The target was the major curlin subunit of Salmonella enteritidis: GVVPQWGGGGNHNGGGNSSGPDSTLSIYQYGSANAALALQSDARKSETTITQSGYGNGADVGQGADNSTIELTQNGFRNNATIDQWNAKNSDITVGQYGGNNAALVNQTASDSSVMVRQVGFGNNATANQY

The starting antibody Fv, with heavy (HC) and light (LC) chains each numbered sequentially, was: VH: QVQLVQSGAEVKKPGSSVKVSCKASGYTLTGDFVNWVRQAPGQGLEYLGIILIDFGVTNYNEKFKGRVTITADKSTSTAYMELSSLRSEDTAVYYCARSDNDKGFFAYWMEVWGQGTMVTVSS VL: DVVMTQSPLSLPVTLGQPASISCRSSQSLLDKLGYNSLYWFQQRPGQSPRRLIYQASNLSSGVPDRFSGSGSGTDFTLKISRVEAEDVGVYYCMQDLSATFTFGQGTKLEIK

Predicted starting complex, target first:
């Protein structure tokens, strides 16, 4: 039988099997019960950095981009972020969540573009779509 | 050696305000939260609210809407709780509490408690 | 608000015997990551509260292993395997699923 592959099985692995040169993926977790899933697929000269401080923070980040960055910072408790950057070129996403129970959803396919989401407080919700 | 030291007991008249302080020693409050909890004589614990120190943002129990204000001064590692329009039922011991942060990171809630501040509201 | 209901509210126990305290929440305390957002505190007479348990079942540092926590979702239990004199006090559950934390009413444990 086929071994299940968790966290993937479709859109994030769109058929390429190259690890792009000069791309980096860094996950820094400080505290307890933080969870991060990050996938780089067909990324070239691209950087993803996830920093979680506190507890119960969740991150789900996908990057398939060229010369592009994703930076996610979660400081506090039970903050959640889903960030997808696909087919972007020369583009940046910056998400900062400071507090508790903040939620962010970011989708970017636009090139030469930037998205910035900053949530400070409790129970904030943000959706940013940039196509 | 992490400690929270609260200001002393207070006697207040109805309609006045009280401001209780909570000073941390043994570590910095950077990236941390302070919670406030009270306990009326012979009663259970009642949550008042929370502050994220670095940003000064707060969340309050709806029961105290408009009467409670929580602030912090990170330069002195001190949090404050102010309760206005005091009533006799506000007579209670007021506690501050926070996560243990002895490595600069990450504890679950209310591991460290202040000694409590008795506030008596009487005419 | 999440309502936390404890039972019993009064618990007389013979020294050396087990004790069990129940806490029920009005909604599931499982967070998005699958962790139970449930704490247990002990308050000895004349003292500030002390955290015993976090995440339903994890003992805080310095808490004797005769204390244990169990349960998931809406039903949680604190157990003391052998009650000692120093265990006299009031026990509270608390939820932290959101920033408006709530406590149970408390269970007063006494030696009979």
């Amino acid at each position: 039988g086929v071994v299940p592959q968790w966290g993937g099985g479709g859109n994030h692995n769109g058929g390429g099997n190259s690890s792009g040169p000069d791309s980096t993926l860094s996950i820094y977790q400080y505290g307890s019960a933080n969870a991060a899933l990050a996938l780089q697929s067909d990324a070239r000269k691209s950087e993803t950095t996830i920093t979680q401080s506190g507890y119960g923070n969740g991150a789900d980040v996908g990057q398939g981009a060229d010369n592009s960055t994703i930076e996610l910072t979660q400081n506090g408790f039970r903050n959640n972020a889903t960030i997808d950057q696909w087919n972007a070129k020369n583009s940046d996403i910056t998400v900062g969540q400071y507090g508790g129970n903040n939620a962010a959803l970011v989708n970017q396919t636009a090139s030469d573009s930037s998205v910035m989401v900053r949530q400070v407080g409790f129970g904030n919700n943000a959706t940013a779509n940039q196509y | 050696q992490v400690q929270l030291v609260q200001s002393g007991a207070e006697v207040k008249k109805p309609g006045s305000s009280v401001k209780v302080s909570c000073k941390a020693s043994g570590y910095t409050l950077t990236g941390d939260f302070v919670n406030w909890v009270r306990q009326a004589p012979g009663q259970g614990l009642e949550y008042l609210g929370i502050i994220l120190i670095d940003f000064g943002v707060t969340n309050y129990n709806e029961k105290f809407k408009g009467r409670v204000t929580i602030t912090a001064d990170k330069s002195t590692s001190t949090a404050y709780m102010e309760l206005s329009s005091l009533r006799s039922e506000d007579t209670a011991v007021y506690y501050c509490a926070r996560s243990d942060n002895d490595k600069g990171f990450f504890a679950y809630w209310m591991e460290v408690w202040g000694q409590g501040t008795m506030v008596t509201v009487s005419s | 608000d999440v309502v936390m209901t404890q039972s019993p509210l009064s618990l007389p126990v013979t020294l050396g015997q087990p004790a069990s305290i129940s806490c029920r929440s009005s909604q599931s305390l499982l967070d998005k990551l699958g962790y139970n957002s449930l704490y247990w505190f002990q308050q000895r007479p004349g003292q500030s509260p002390r955290r015993l348990i976090y995440q339903a079942s994890n003992l805080s540092s310095g808490v004797p292993d005769r204390f244990s926590g169990s349960g998931s979702g809406t039903d949680f239990t604190l157990k003391i395997s052998r009650v000692e004199a120093e265990d006299v006090g009031v026990y509270y559950c608390m939820q932290d699923l959101s920033a408006t934390f709530t406590f149970g009413q408390g269970t007063k444990l006494e030696i009979k």

All structures and effects described here were computed predictions, not measurements, and real binding may differ.

The first mutant combined HC Phe55Tyr, Val57Ala, Asn101Leu and Trp109Pro. HC Phe55 had touched target Tyr98 and Val120, HC Val57 target Val120 and Gly121, and HC Trp109 target Phe77; HC Asn101 had no steady partner. The mutant was a slightly better predicted binder and became the parent. HC Tyr55 kept both contacts, HC Ala57 kept only target Val120, HC Pro109 met target Tyr55, and HC Ile50 reached target Phe77. Smaller side chains may have eased the fit.

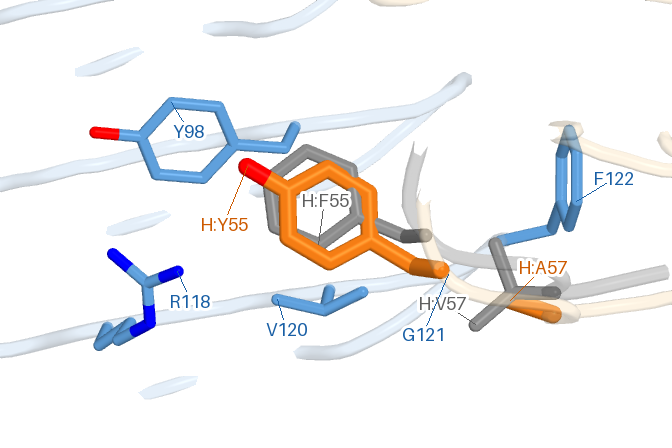
HC Phe55Tyr and Val57Ala near target Tyr98 and Val120, with old side chains gray, new ones orange and target residues blue. In every panel, a dashed line is a polar contact in that particular model; the text follows the consensus of the predictions, so the two can differ.

The second mutant carried HC Phe33Tyr, Tyr55Phe, Thr58Tyr and Asn59Ile. HC Phe33 had rested against target Gly76, Phe77, Gly99 and Phe122, and the others lay along target Tyr98, Val120 and Phe122. The set was predicted to be neutral and was not kept. HC Tyr33 retained only target Phe77, a loss perhaps offset by a new hydrogen bond from LC Tyr39 to target Arg78.

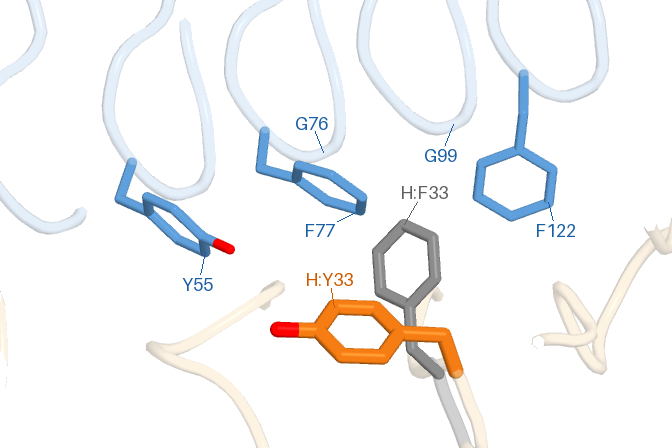
HC Phe33Tyr beside target Phe77 and Phe122.

Next, HC Ile50Leu, Asn59Met and Tyr108Met altered residues covering target Phe77, Phe122, Ser32 and Tyr55, while LC Leu97Tyr altered one grazing target Arg78 and Asn101. This mutant underperformed in silico. The replacements kept the same partners, so the contacts offered little explanation.

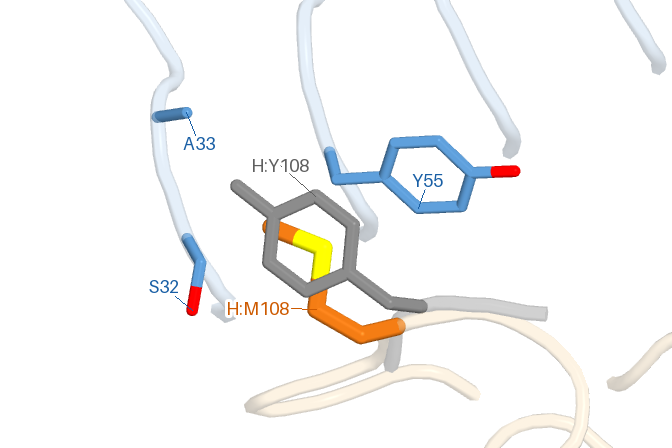
HC Tyr108Met beside target Ser32 and Tyr55.

The fourth mutant paired HC Ser99Gln, at a site without steady contact, with LC Ala99Leu, where alanine had brushed target Asn101. The pair was expected to help slightly and was carried forward. HC Gln99 stayed unengaged, whereas LC Leu99 lay against target Asn101, Phe122 and Gly123. The longer hydrophobic side chain plausibly filled spare room, although neither swap was tested alone.

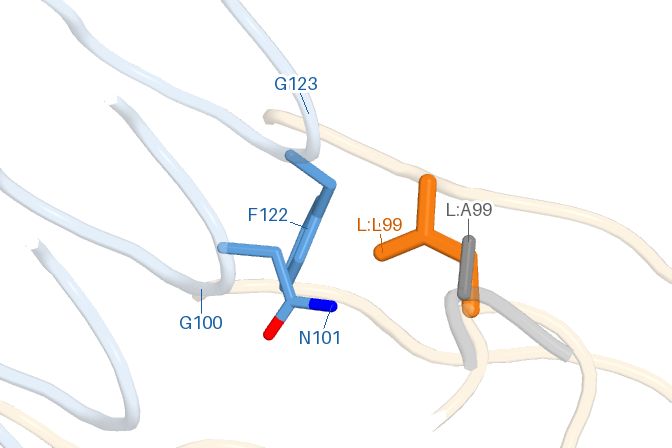
LC Ala99Leu near target Asn101, Phe122 and Gly123.

HC Asp102Thr and LC Leu33Asn followed. The aspartate had no steady partner, and the leucine had covered target Asn34, Ala35, Gly56 and Gly58. Predicted binding was essentially unchanged, and the parent stayed. LC Asn33 hydrogen-bonded to the backbone of target Ala33, Gly56 and Asn57, perhaps only repaying the cost of burying a polar amide.

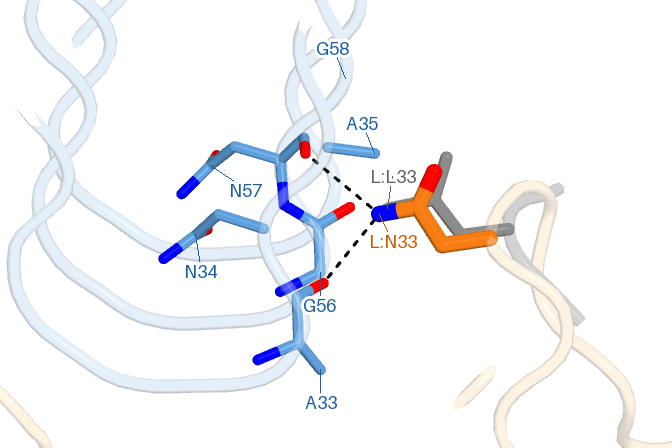
LC Leu33Asn among target Ala33, Gly56 and Asn57.

The sixth mutant joined HC Asp102Thr to LC Lys32Asn, replacing a lysine that skimmed target Asn80. It was a poorer predicted binder. LC Asn32 remained peripheral, but HC Phe105 left target Tyr30 and LC Leu97 lost its backbone hydrogen bond with target Asn101. These indirect losses may have outweighed gains elsewhere.

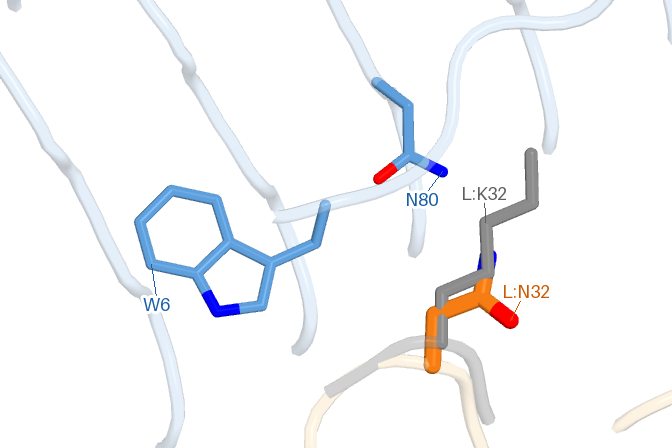
LC Lys32Asn near target Trp6 and Asn80.

In the seventh, HC Ala57His and Phe105Leu changed residues touching target Val120 and Tyr30, respectively. LC Asp31Trp and Asp96Glu changed aspartates beside target Arg78, with which LC Asp96 formed a salt bridge. The combination was predicted to be strongly deleterious. LC Glu96 preserved the bridge and LC Trp31 hydrogen-bonded to the backbone of target Gly56, so the cause was unclear. Added bulk and reduced negative charge around the arginine were possibilities.

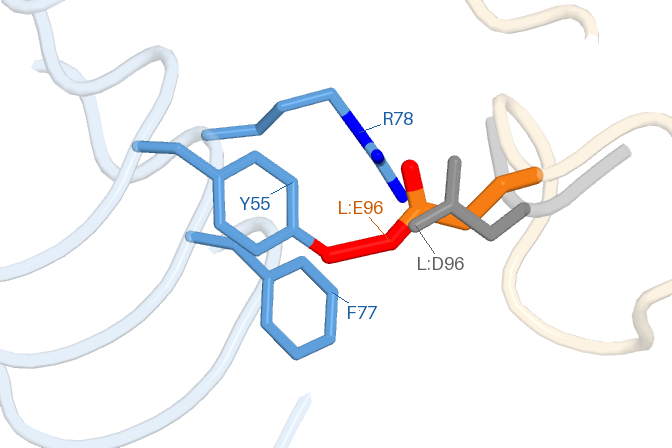
LC Asp96Glu beside target Tyr55 and Arg78.

HC Ala57Tyr and Thr58Leu enlarged residues that had touched target Val120 and, faintly, Phe122. The mutant underperformed badly in silico. It could not be placed reliably on the target, leaving crowding as only a tentative explanation.

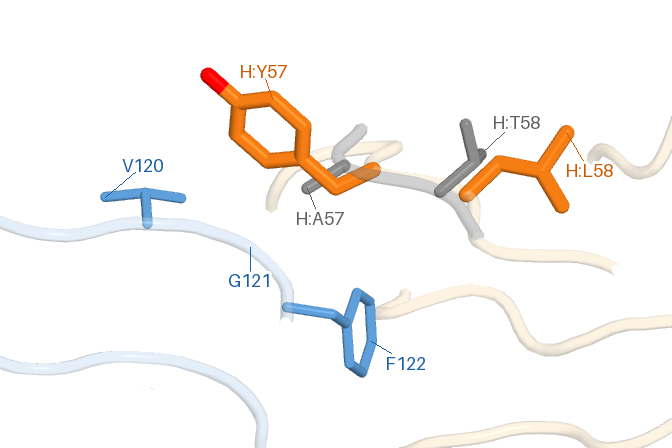
HC Ala57Tyr and Thr58Leu with target Val120, Gly121 and Phe122.

The ninth mutant comprised HC Phe33Tyr, Leu52Val and Phe105Trp with LC Gln55Phe. The old residues had met, respectively, the target's Phe77/Phe122 patch, Tyr98, Tyr30 and, marginally, Ala33. These swaps were expected to hurt greatly. HC Trp105 and LC Phe55 gained contacts, and HC Tyr33 hydrogen-bonded to target Asn75 and Gly76 but left both phenylalanines. HC Tyr108 also lost target Tyr55, suggesting that the gains did not compensate for disrupted aromatic packing.

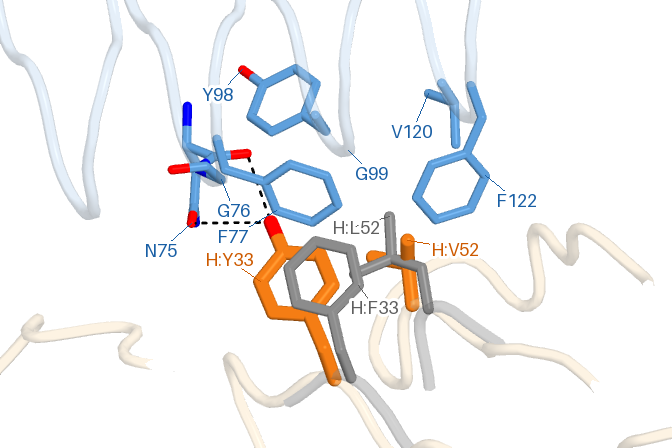
HC Phe33Tyr and Leu52Val near target Asn75, Phe77, Tyr98 and Phe122.

The tenth combined HC Ala107Val with LC Lys32Thr, Gln55Tyr and Asp96Tyr. Only LC Asp96 had been firmly engaged, bonding to target Tyr55 and Arg78. The result was a far poorer predicted binder, with no dependable model of the complex. Tyrosine could not supply the salt bridge, a plausible cause that was not isolated.

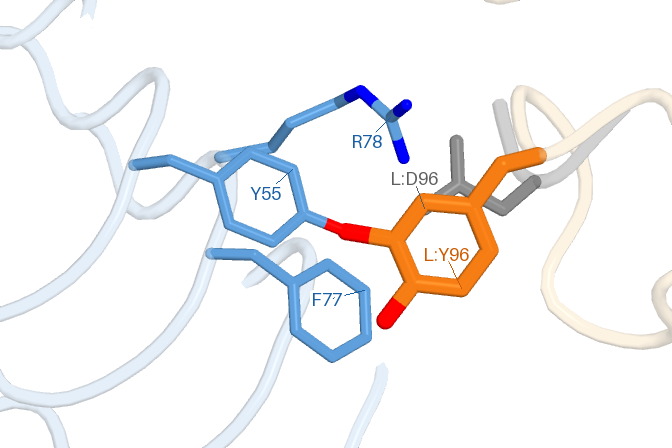
LC Asp96Tyr with target Tyr55, Phe77 and Arg78.

HC Tyr108Pro and LC Asp31Gln then replaced a ring lying on target Ser32 and Tyr55 and an acid touching target Arg78. The pair was predicted to be highly deleterious. Proline kept only target Tyr55, glutamine scarcely reached the arginine, and HC Phe33 lost target Gly76, Gly99 and Phe122. An altered loop shape or the missing charge may have shifted the interface.

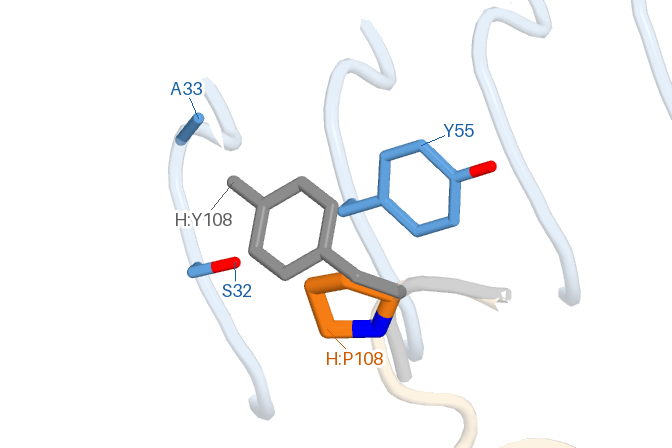
HC Tyr108Pro beside target Ser32 and Tyr55.

The twelfth mutant introduced HC Ile50Glu, Tyr55Asp and Asn59Val at residues covering target Phe77, Tyr98, Val120 and Phe122, plus LC Lys32Gln near target Asn80. It severely underperformed the parent in silico, and no trustworthy bound arrangement emerged. Burying carboxylates against this hydrophobic surface was probably costly.

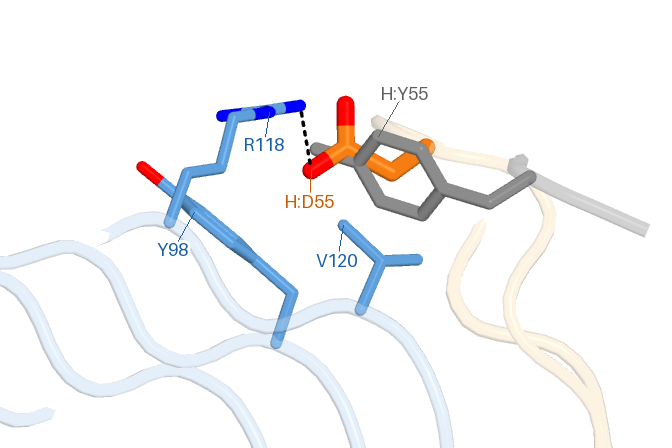
HC Tyr55Asp with target Tyr98, Arg118 and Val120.

HC Leu52Tyr and Asn59Ile changed neighbors of target Tyr98 and Phe122, respectively. The swaps were expected to hurt. HC Tyr52 gained a hydrogen bond to target Asn75, but HC Ile50, Ala57 and Tyr108 lost target Phe77, Val120 and Tyr55, respectively. The larger ring may have displaced the surrounding packing.

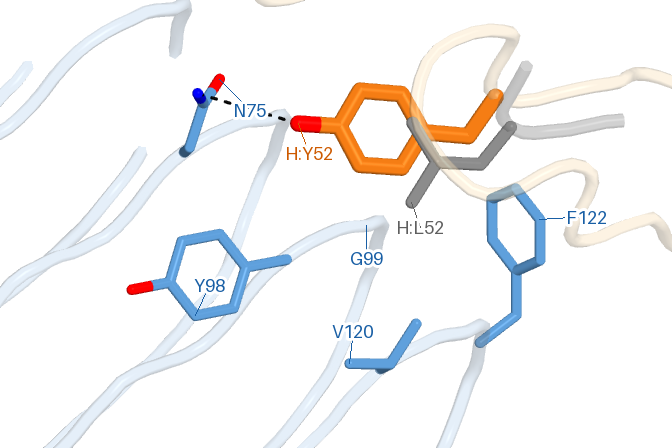
HC Leu52Tyr near target Asn75, Tyr98 and Gly99.

The fourteenth mutant revisited HC Asp102Thr and LC Leu33Asn, adding LC Ser37Ala and Phe101Trp. The leucine had lain around target Ala35 and Gly56, the serine had grazed target Arg78, and the other two lacked steady contacts. This mutant outperformed the parent in silico and replaced it. LC Asn33 again bonded to the target backbone, LC Trp101 reached target Phe77, and LC Asp31 regained a salt bridge with target Arg78, although HC Leu52 left target Tyr98. Since the first two swaps had been neutral together, the gain likely required one or both additions, perhaps through the larger indole ring.

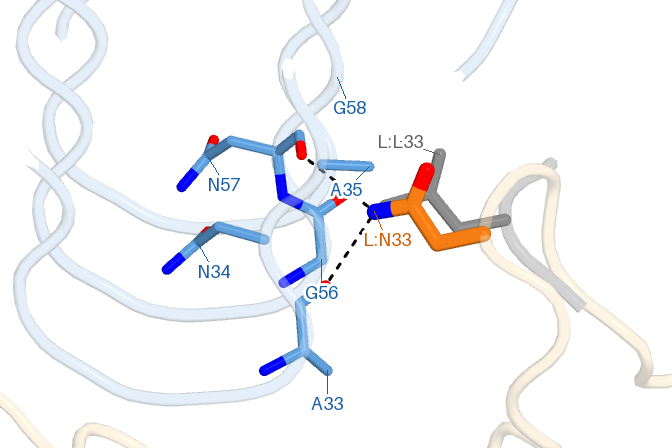
LC Leu33Asn with target Ala33, Ala35, Gly56 and Asn57.

This design, carrying the swaps of the first, fourth and fourteenth mutants, was the best overall and a far better predicted binder than the start, with a confidently modelled interface: VH: QVQLVQSGAEVKKPGSSVKVSCKASGYTLTGDFVNWVRQAPGQGLEYLGIILIDYGATNYNEKFKGRVTITADKSTSTAYMELSSLRSEDTAVYYCARQDLTKGFFAYPMEVWGQGTMVTVSS VL: DVVMTQSPLSLPVTLGQPASISCRSSQSLLDKNGYNALYWFQQRPGQSPRRLIYQASNLSSGVPDRFSGSGSGTDFTLKISRVEAEDVGVYYCMQDLSLTWTFGQGTKLEIK

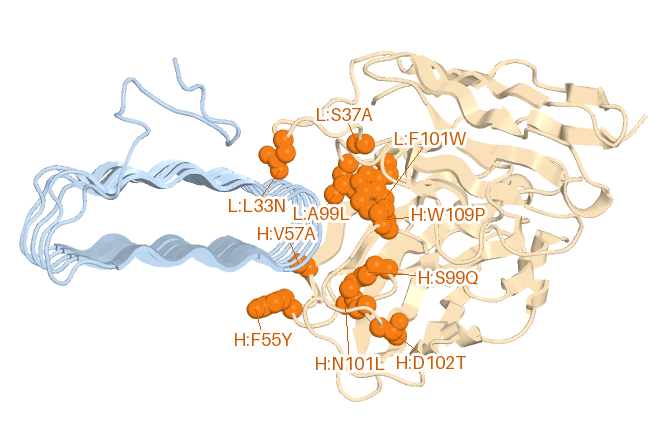
The final complex, with the target pale blue, the binder pale orange and side chains differing from the start as orange spheres.

Overall, the predictions favored largely hydrophobic cover for target Phe77 and Phe122, supplied by HC Phe33 and Ile50 and LC Leu99 and Trp101. They favored aromatic rings at HC 55, 105 and 108, facing target Tyr98, Tyr30 and Tyr55, respectively, alongside compact HC Ala57 and Pro109. The preferred polar contacts were LC Asp31 and Asp96 at target Arg78, while LC 33 accepted either leucine or a backbone-bonding asparagine.

Because swaps came in groups, the liabilities were inferred: acids against the hydrophobic patch, bulky rings at HC 52 or 57, and replacement of HC Tyr108, LC Lys32 or either of those aspartates. New hydrogen bonds did not improve predicted binding when packing on target Phe77 and Tyr55 was lost.